Researcher: The target is a YbjN domain-containing protein: MRELWMAAGLALGLCAVPAQSRPLPAGGVTAAEVIEVLQANGYRAEEDVDGVGDPMVRSATDGSNYAIYFYGCERGRCTTIQFGVAFSMKQSPGLAKINEWNREMRFGRAYLDSEMDPAVQMDVDLELGATTEQLQSVIGTWGAVVPAFKNFIDF

The starting design is a 69-residue minibinder: QSYAERLAIIKEGSRKYLKEEKGVTVDVNDPNFAVGSLSRNYEDPVIIDILIVAGKEIFQTEAIVPKDQ

Co-folded model of the target and the binder:
Amino acid sequence: MRELWMAAGLALGLCAVPAQSRPLPAGGVTAAEVIEVLQANGYRAEEDVDGVGDPMVRSATDGSNYAIYFYGCERGRCTTIQFGVAFSMKQSPGLAKINEWNREMRFGRAYLDSEMDPAVQMDVDLELGATTEQLQSVIGTWGAVVPAFKNFIDF
Amino acid sequence: QSYAERLAIIKEGSRKYLKEEKGVTVDVNDPNFAVGSLSRNYEDPVIIDILIVAGKEIFQTEAIVPKDQ
Repeated sequence: MRELWMAAGLALGLCAVPAQSRPLPAGGVTAAEVIEVLQANGYRAEEDVDGVGDPMVRSATDGSNYAIYFYGCERGRCTTIQFGVAFSMKQSPGLAKINEWNREMRFGRAYLDSEMDPAVQMDVDLELGATTEQLQSVIGTWGAVVPAFKNFIDF
Repeated sequence: QSYAERLAIIKEGSRKYLKEEKGVTVDVNDPNFAVGSLSRNYEDPVIIDILIVAGKEIFQTEAIVPKDQ
């Protein structure tokens, strides 16, 4: 269950992006800031708007297209971002399987949509400030959540 | 340290965890090997939750890191 790293010799503290890790302005993040970090890490990123006019970013990882939705926006700066991806499947994994993910996994929240197709989301609260390194970290973590979820549902 | 350097450290720690605790051998450079992490808290020591994908297998563990690291 619990794995204790040999903390001596591990430097998991603050890490700079190439050049430097920099603080972002308070009050959350902008789509442009998220796109900048995605592109700096080799991901394609395209700005869009959601159905209510809030910013949205389209990207891809592990061969799957996903979106980042923005919430709590004031003058383009948003306090919450949500990564989300859904998969169309011939056979639904079923509610019991999704409940198992939510009970056992510490990363990402899953559900079945109205067509019984599975989706997973990851919300990040950025209201109290962020750095480009923190954005790199959550983007990288999403890059593991997607393949983990796909394996879990047998996609 | 860069994010890439930090990620390499997490990957190597995960490789050792899998071998020692699960009997699973992985190559950290395998494109089917992925890791993600989130801090559970920000107090000393910091606890980090780790998600490990190794081919078709999924593992979760935690690591403890001194805050001043």

How does it sit?

Modeller: All structures and outcomes here are computed, by comparing predicted interfaces, rather than measured. The binder lays three strands against the target, reaching its loop around Arg106 and Phe107 and its helix from Thr141 to Phe152. The binder's first helix meets target Trp5, Glu133, Gln136 and Ser137.

Researcher: Can the binder substitutions G36D/L51F/Q69E be regarded as beneficial for engaging the target?

Modeller: No, they are predicted to be detrimental, so the starting design stays. Binder Leu51 originally nestles among target Phe107, Ala144, Val145 and Ala148, while binder Gly36 skims that patch and Gln69 grazes target Leu10. The variant has no reliable placement. Added bulk or charge may suit the hydrophobic patch poorly, but no single substitution can be blamed.

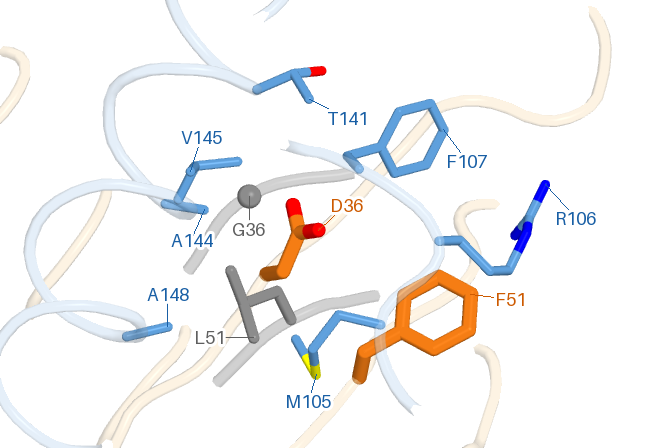
L51F and G36D near target Phe107, Thr141 and Ala144, with old side chains gray, new ones orange and target residues blue. In every panel, a dashed line is a polar contact in that particular model; the text follows the consensus of the predictions, so the two can differ.

Researcher: Is I9T favourable or unfavourable for binding?

Modeller: Favourable in the prediction, giving the best design so far. Binder Ile9 only brushes target Trp5, and the smaller, more polar threonine has no lasting partner. The binder repositions, but the contacts do not explain the gain.

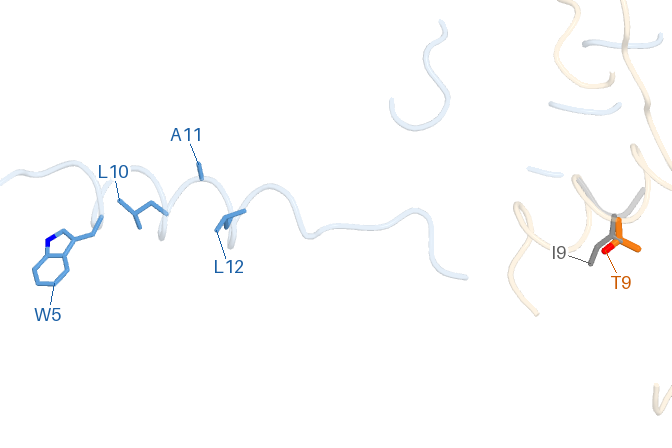
I9T with target Trp5, Leu10, Ala11 and Leu12.

Researcher: What does L38I/S39T/L51F do to affinity?

Modeller: It sharply reduces predicted affinity and is discarded. Beforehand, binder Leu38 and Leu51 both lean on target Phe107, while binder Ser39 has no regular contact. Afterwards, the binder cannot be placed with confidence. Both setbacks include L51F, suggesting that the ring fits poorly, though neither isolates it.

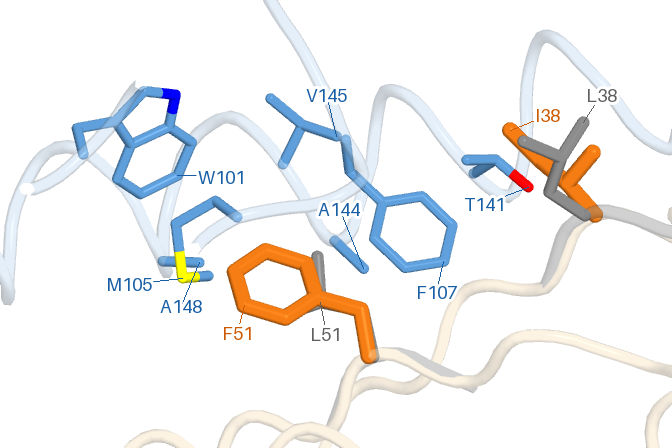
L51F and L38I overlaid on the earlier pose, with target Phe107, Thr141 and Val145.

Researcher: Can V24I/A34K be considered beneficial?

Modeller: No, it is modelled as detrimental and is dropped. Binder position 24 has no consistent contact either way. Binder Ala34 rests on target Ala144, whereas the lysine forms a salt bridge with target Asp62, and binder Val53 loses its packing on target Pro147. The new charge pair apparently fails to repay the lost nonpolar contact.

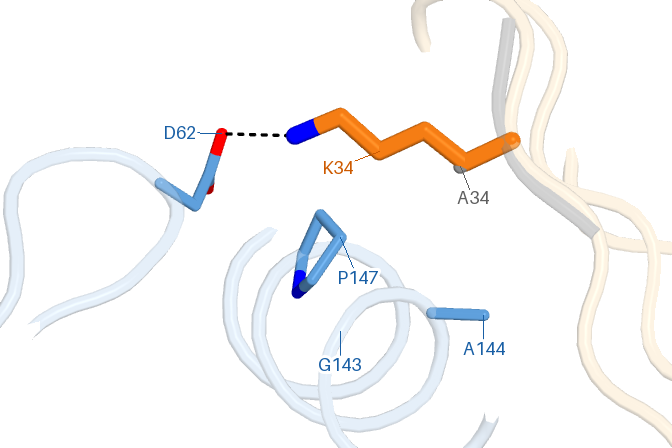
A34K with target Asp62, Ala144 and Pro147, the old binder overlaid on the new pose.

Researcher: State whether R6I is favourable or unfavourable for binding.

Modeller: Strongly unfavourable, as computed, so the arginine stays. In the best design so far, binder Arg6 only grazes target Glu133, yet isoleucine leaves the binding arrangement uncertain. So light a contact does not account for so large a loss.

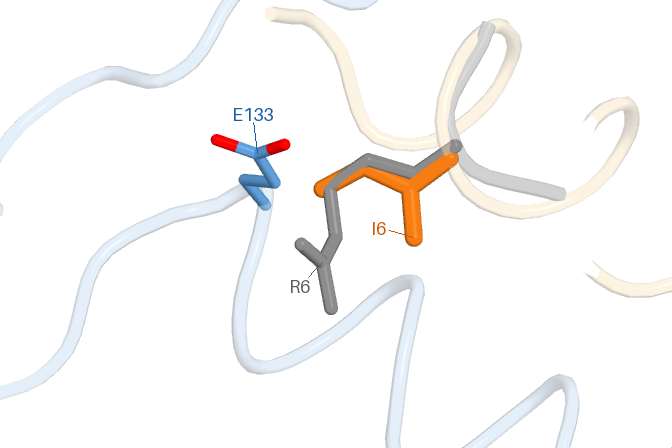
R6I overlaid on the earlier pose, with target Glu133.

Researcher: What does L51M do to affinity?

Modeller: It greatly reduces expected affinity, and leucine is retained. Binder Leu51 fits between target Phe107, Ala144, Val145 and Ala148, but with methionine no dependable pose emerges. Both side chains are hydrophobic, so the site probably needs leucine's particular branched shape as well as its nonpolar character.

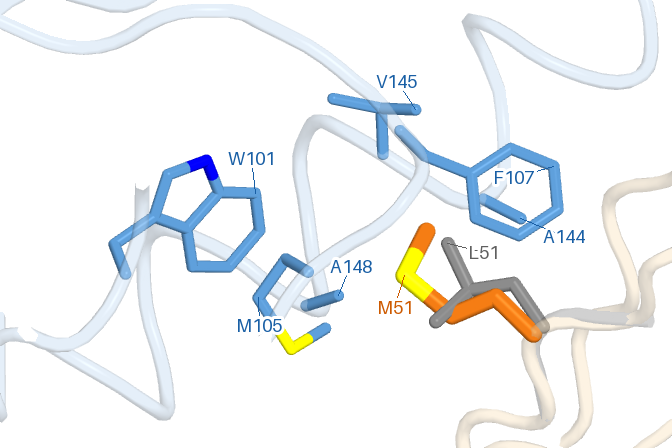
L51M overlaid on the earlier pose, with target Phe107, Ala144, Val145 and Ala148.

Researcher: Does S37A/K56R benefit engagement of the target?

Modeller: No, it is predicted to be very detrimental and is set aside. Binder Ser37 makes a backbone hydrogen bond to target Thr141, and binder Lys56 lightly meets target Asn151. The variant's placement is unresolved. Alanine retains the backbone groups and arginine the positive charge, so the cause is unclear.

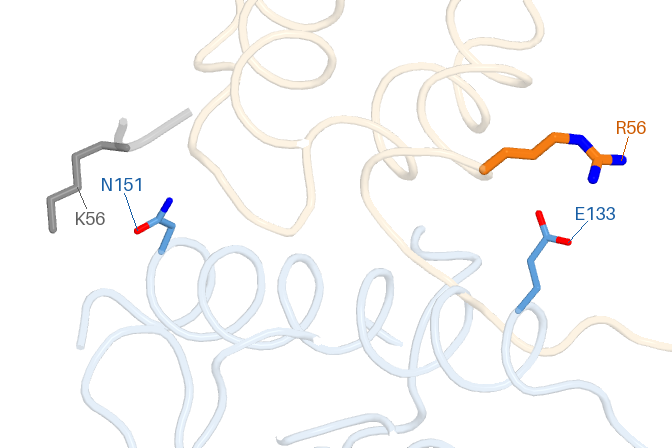
K56R overlaid on the earlier pose, with target Glu133 and Asn151.

Researcher: Is L38Y/I58V favourable or unfavourable?

Modeller: Neither; it looks neutral in the prediction and is not adopted. Tyrosine at binder position 38 lies against target Phe107, as leucine does. Binder Ile58 reaches target Ala148, Asn151 and Phe152, while the shorter valine keeps only Ala148 in a shifted pose. Both positions may be tolerant, or the effects may cancel.

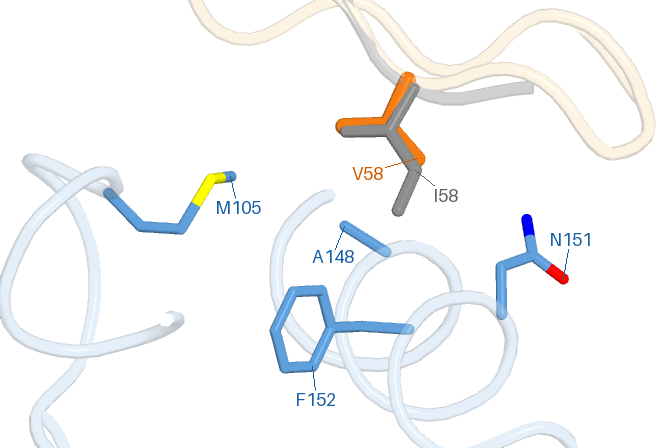
I58V with target Met105, Ala148, Asn151 and Phe152.

Researcher: How does R40E affect affinity?

Modeller: It lowers modelled affinity steeply, so the arginine remains. Binder Arg40 sits near the likewise positive target Arg106, which makes a negative charge look attractive on paper. Yet glutamate yields no convincing pose. Simple charge pairing does not explain this result.

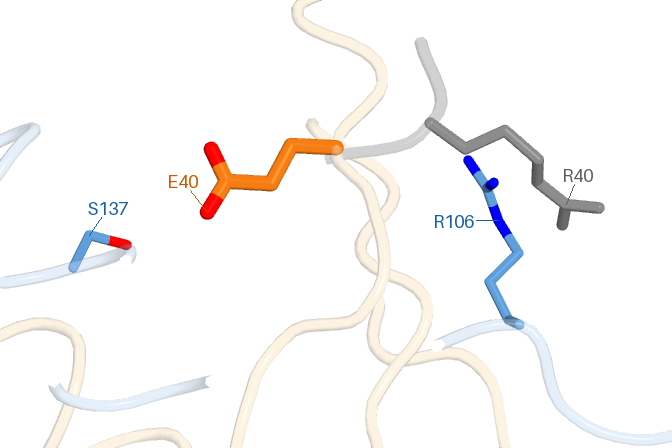
R40E overlaid on the earlier pose, with target Arg106 and Ser137.

Researcher: Can S39V/E57D/I64V be regarded as beneficial?

Modeller: Yes, it is predicted to be beneficial, and all three substitutions carry forward. Binder position 39 still lacks a steady partner, and position 57 still just reaches target Asn151. Binder Val64 picks up a faint contact with target Met6. The pose moves, but these small differences offer no clear explanation.

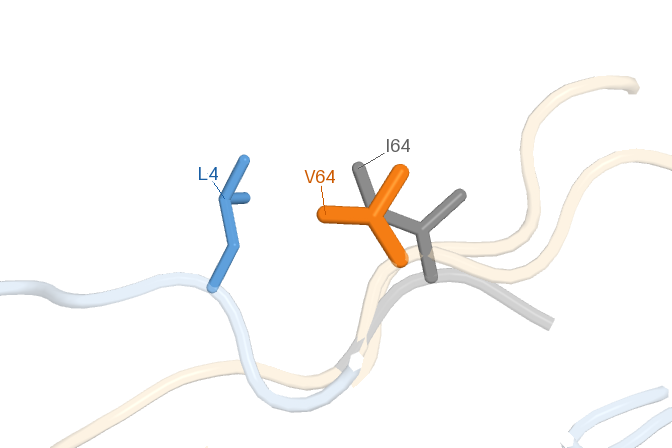
I64V with target Leu4, the old binder overlaid on the new pose.

Researcher: State whether R6I/I10L is favourable or unfavourable.

Modeller: Favourable, as computed, making this the best design so far. By now binder Arg6 rests on target Pro18, and binder Ile10 on target Trp5. Their replacements touch less: Ile6 skims target Leu12 and Glu133, and Leu10 has no stable contact. However, the binder shifts, bringing its Thr9, Tyr17 and Asp49 against target Ala11, Trp5 and Arg106, respectively. Since R6I alone fares badly in the earlier step, its effect seems to depend on the surrounding sequence.

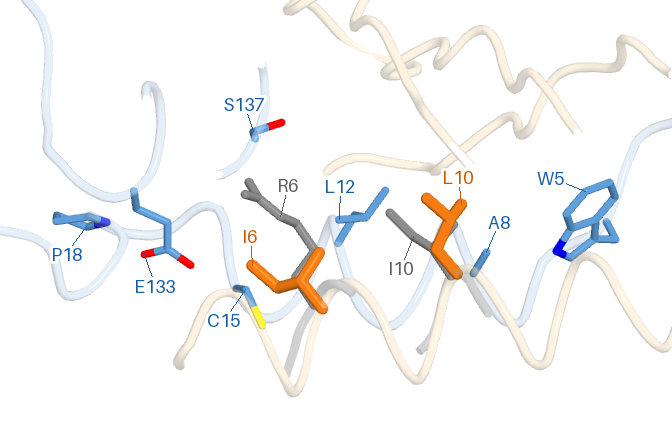
R6I and I10L with target Trp5, Leu12, Pro18 and Glu133.

Researcher: What does D44N/E62R do to affinity?

Modeller: It raises predicted affinity, and both substitutions are kept. Binder position 44, in a loop, has no persistent contact either way. Binder Glu62 forms a salt bridge with target Arg2, whereas the new arginine sits near target Arg106, normally a repulsive pairing. Meanwhile, binder Arg40 trades its own closeness to that charge for a hydrogen bond to the Arg106 backbone, and binder Leu38 gains packing on target Thr141. These gains may outweigh the losses, which include binder Tyr3 against target Glu133 and binder Thr9 against target Ala11.

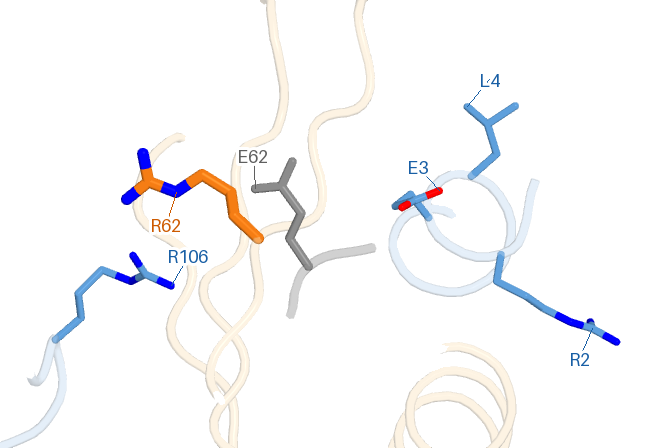
E62R with target Arg2, Glu3, Leu4 and Arg106.

Researcher: Is I6Y/R62W beneficial for engagement?

Modeller: No, it is modelled as highly detrimental and is dropped. Binder position 6 moves from target Leu10 to Pro18, and binder position 62 from near target Arg106 onto Leu4. In the altered pose, binder Thr9 gains target Leu14, but binder Ile48 loses target Leu10, and the Leu38 and Arg40 contacts gained in the previous step disappear. The large rings may draw the binder away from a better arrangement.

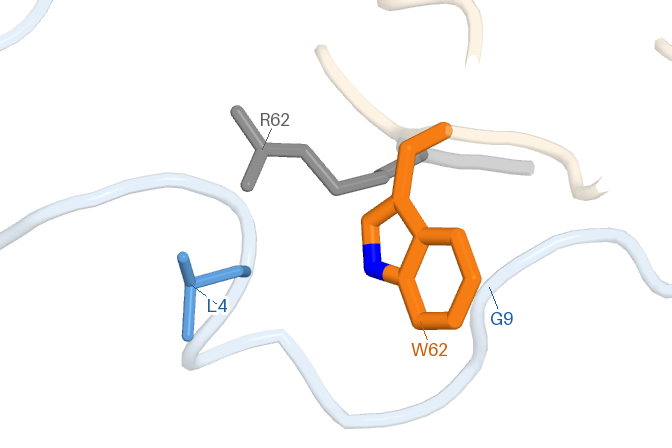
R62W with target Leu4 and Gly9, the old binder overlaid on the new pose.

Researcher: Is Y3A favourable or unfavourable for binding?

Modeller: Very unfavourable in the prediction, so tyrosine stays. Binder Tyr3 spans target Gln136 and Ser137, while alanine reaches only Gln136. The binder also shifts, and its Leu38 comes off target Thr141. The ring plausibly braces the first helix and helps keep the strands in position.

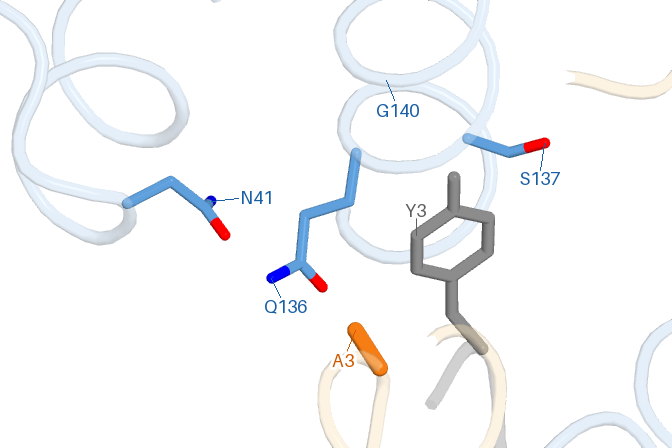
Y3A with target Asn41, Gln136, Ser137 and Gly140.

Researcher: What happens to affinity with S37D/V65W?

Modeller: Expected affinity falls a long way, and neither substitution is kept. Binder Ser37 has its backbone bond to target Thr141, and binder Val65 sits against target Ala7. The variant gives no trustworthy pose. A charge beside the target helix or excess bulk on the third strand could be responsible.

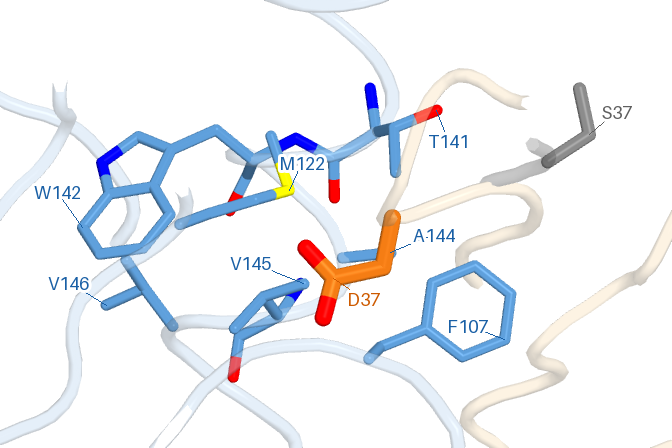
S37D overlaid on the earlier pose, with target Phe107, Thr141 and Val145.

Researcher: Can K56V be regarded as beneficial?

Modeller: No, it is predicted to be severely detrimental, and lysine remains. Binder Lys56 makes only glancing contact with target Asn151, yet valine leaves the complex poorly defined. Valine branches close to the backbone and might distort this loop, where binder Gly55 hydrogen-bonds to the same asparagine.

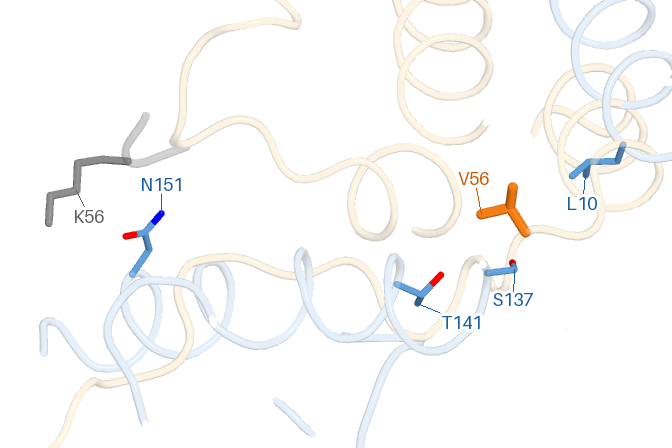
K56V overlaid on the earlier pose, with target residues including Asn151.

Researcher: State whether R40S/L51V is favourable or unfavourable.

Modeller: Strongly unfavourable, as modelled, so the pair is discarded. It changes both binder Arg40, which bonds to the backbone of target Arg106, and binder Leu51, which fills the patch beside target Phe107. No reliable placement remains. The shorter side chains may fail to reach those partners, though their effects cannot be separated.

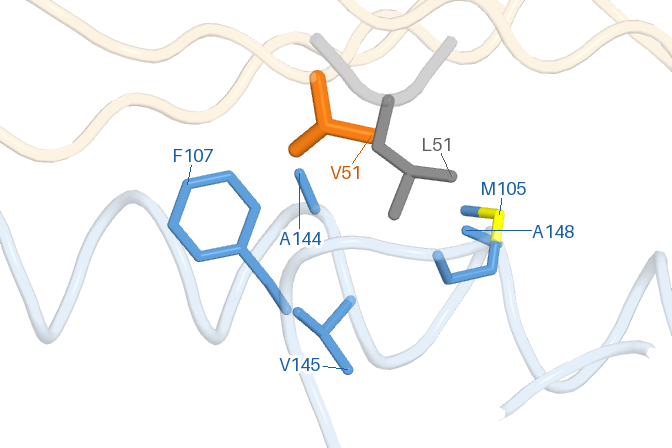
L51V with target Phe107, Ala144, Val145 and Ala148.

Researcher: What does Y3L/T9W/A63N do to affinity?

Modeller: It greatly reduces computed affinity and is not adopted. Binder Leu3 keeps target Gln136 but exchanges Ser137 for Asn41 and Gly140. Binder Thr9 and Ala63 merely brush target Gly9 and Glu3, whereas the tryptophan lies on target Trp5 and Ala8, and the asparagine on target Met6. As the pose changes, binder Ile58 gains target Met105 but leaves Asn151 and Phe152. The new contacts seem to come at the expense of the strands' fit.

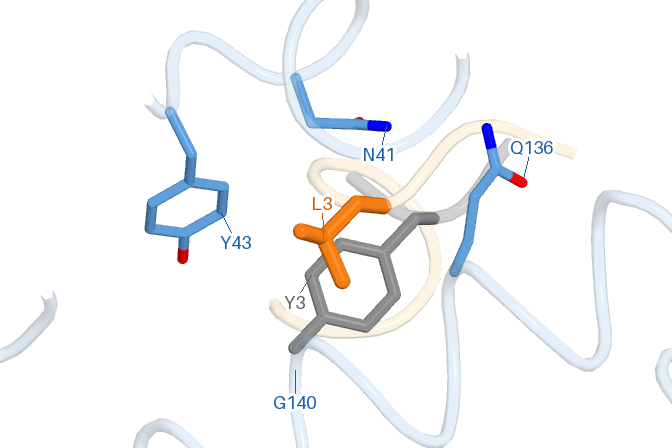
Y3L with target Asn41, Gln136 and Gly140, the old binder overlaid on the new pose.

Researcher: Can S2W/I48V be considered beneficial?

Modeller: No, it is predicted to be very detrimental and is dropped. Binder Ser2 hardly reaches target Glu133, while tryptophan presses against it and target Val17 and Pro18. Binder position 48 switches from target Leu10 to Leu14, and binder Ile50 takes up Leu10. These contacts do not explain the loss.

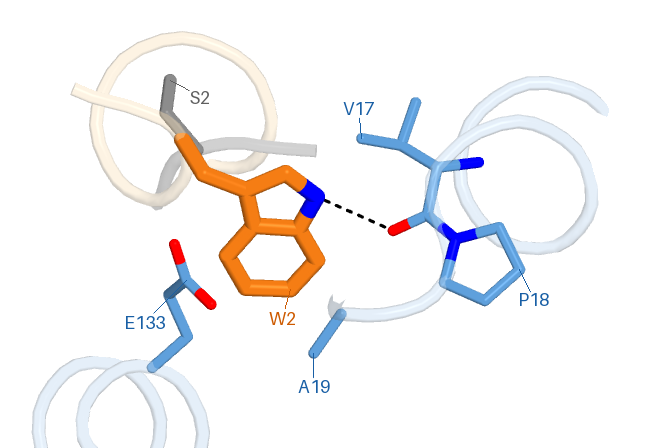
S2W with target Val17, Pro18 and Glu133, the old binder overlaid on the new pose.

Researcher: Which design is best overall?

Modeller: The one carrying R6I/I9T/I10L/S39V/D44N/E57D/E62R/I64V. It has a confidently modelled interface and is predicted to bind far better than the start.

Its sequence is: QSYAEILATLKEGSRKYLKEEKGVTVDVNDPNFAVGSLVRNYENPVIIDILIVAGKDIFQTRAVVPKDQ

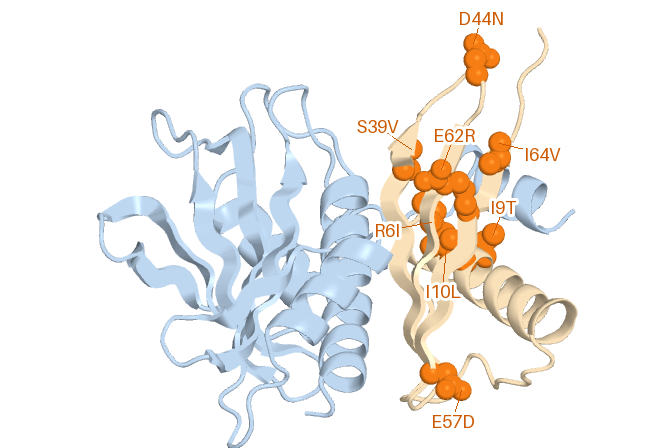
The whole final complex, with the target pale blue, the binder pale orange and side chains that differ from the start as orange spheres.

Researcher: What does this target want from a binder?

Modeller: The predictions favour a closely fitted hydrophobic centre, with binder Leu51 against target Phe107, Ala144, Val145 and Ala148. Around it lie the binder's small Ala34 and nonpolar Leu38, Val53 and Ile58, although tyrosine at 38 with valine at 58 is tolerated. Binder Tyr3 supplies a ring against target Gln136 and Ser137, while binder Ile6 and Ile48 cover target Leu10.

Polar contacts border that centre. Binder Ser37 and Gly55 make backbone hydrogen bonds to target Thr141 and Asn151. Binder Arg40 and Gln60 bond to the backbone of target Arg106, and binder Asp49 pairs with its charge, though no step varies positions 49, 55 or 60.

The predictions argue against methionine at binder position 51, alanine at 3, glutamate at 40 and valine at 56. Every combination that replaces Leu51 or Ser37, or adds a tryptophan, also fares poorly. They favour preserving the centre and adjusting its surroundings, judging each substitution by its effect on the whole interface.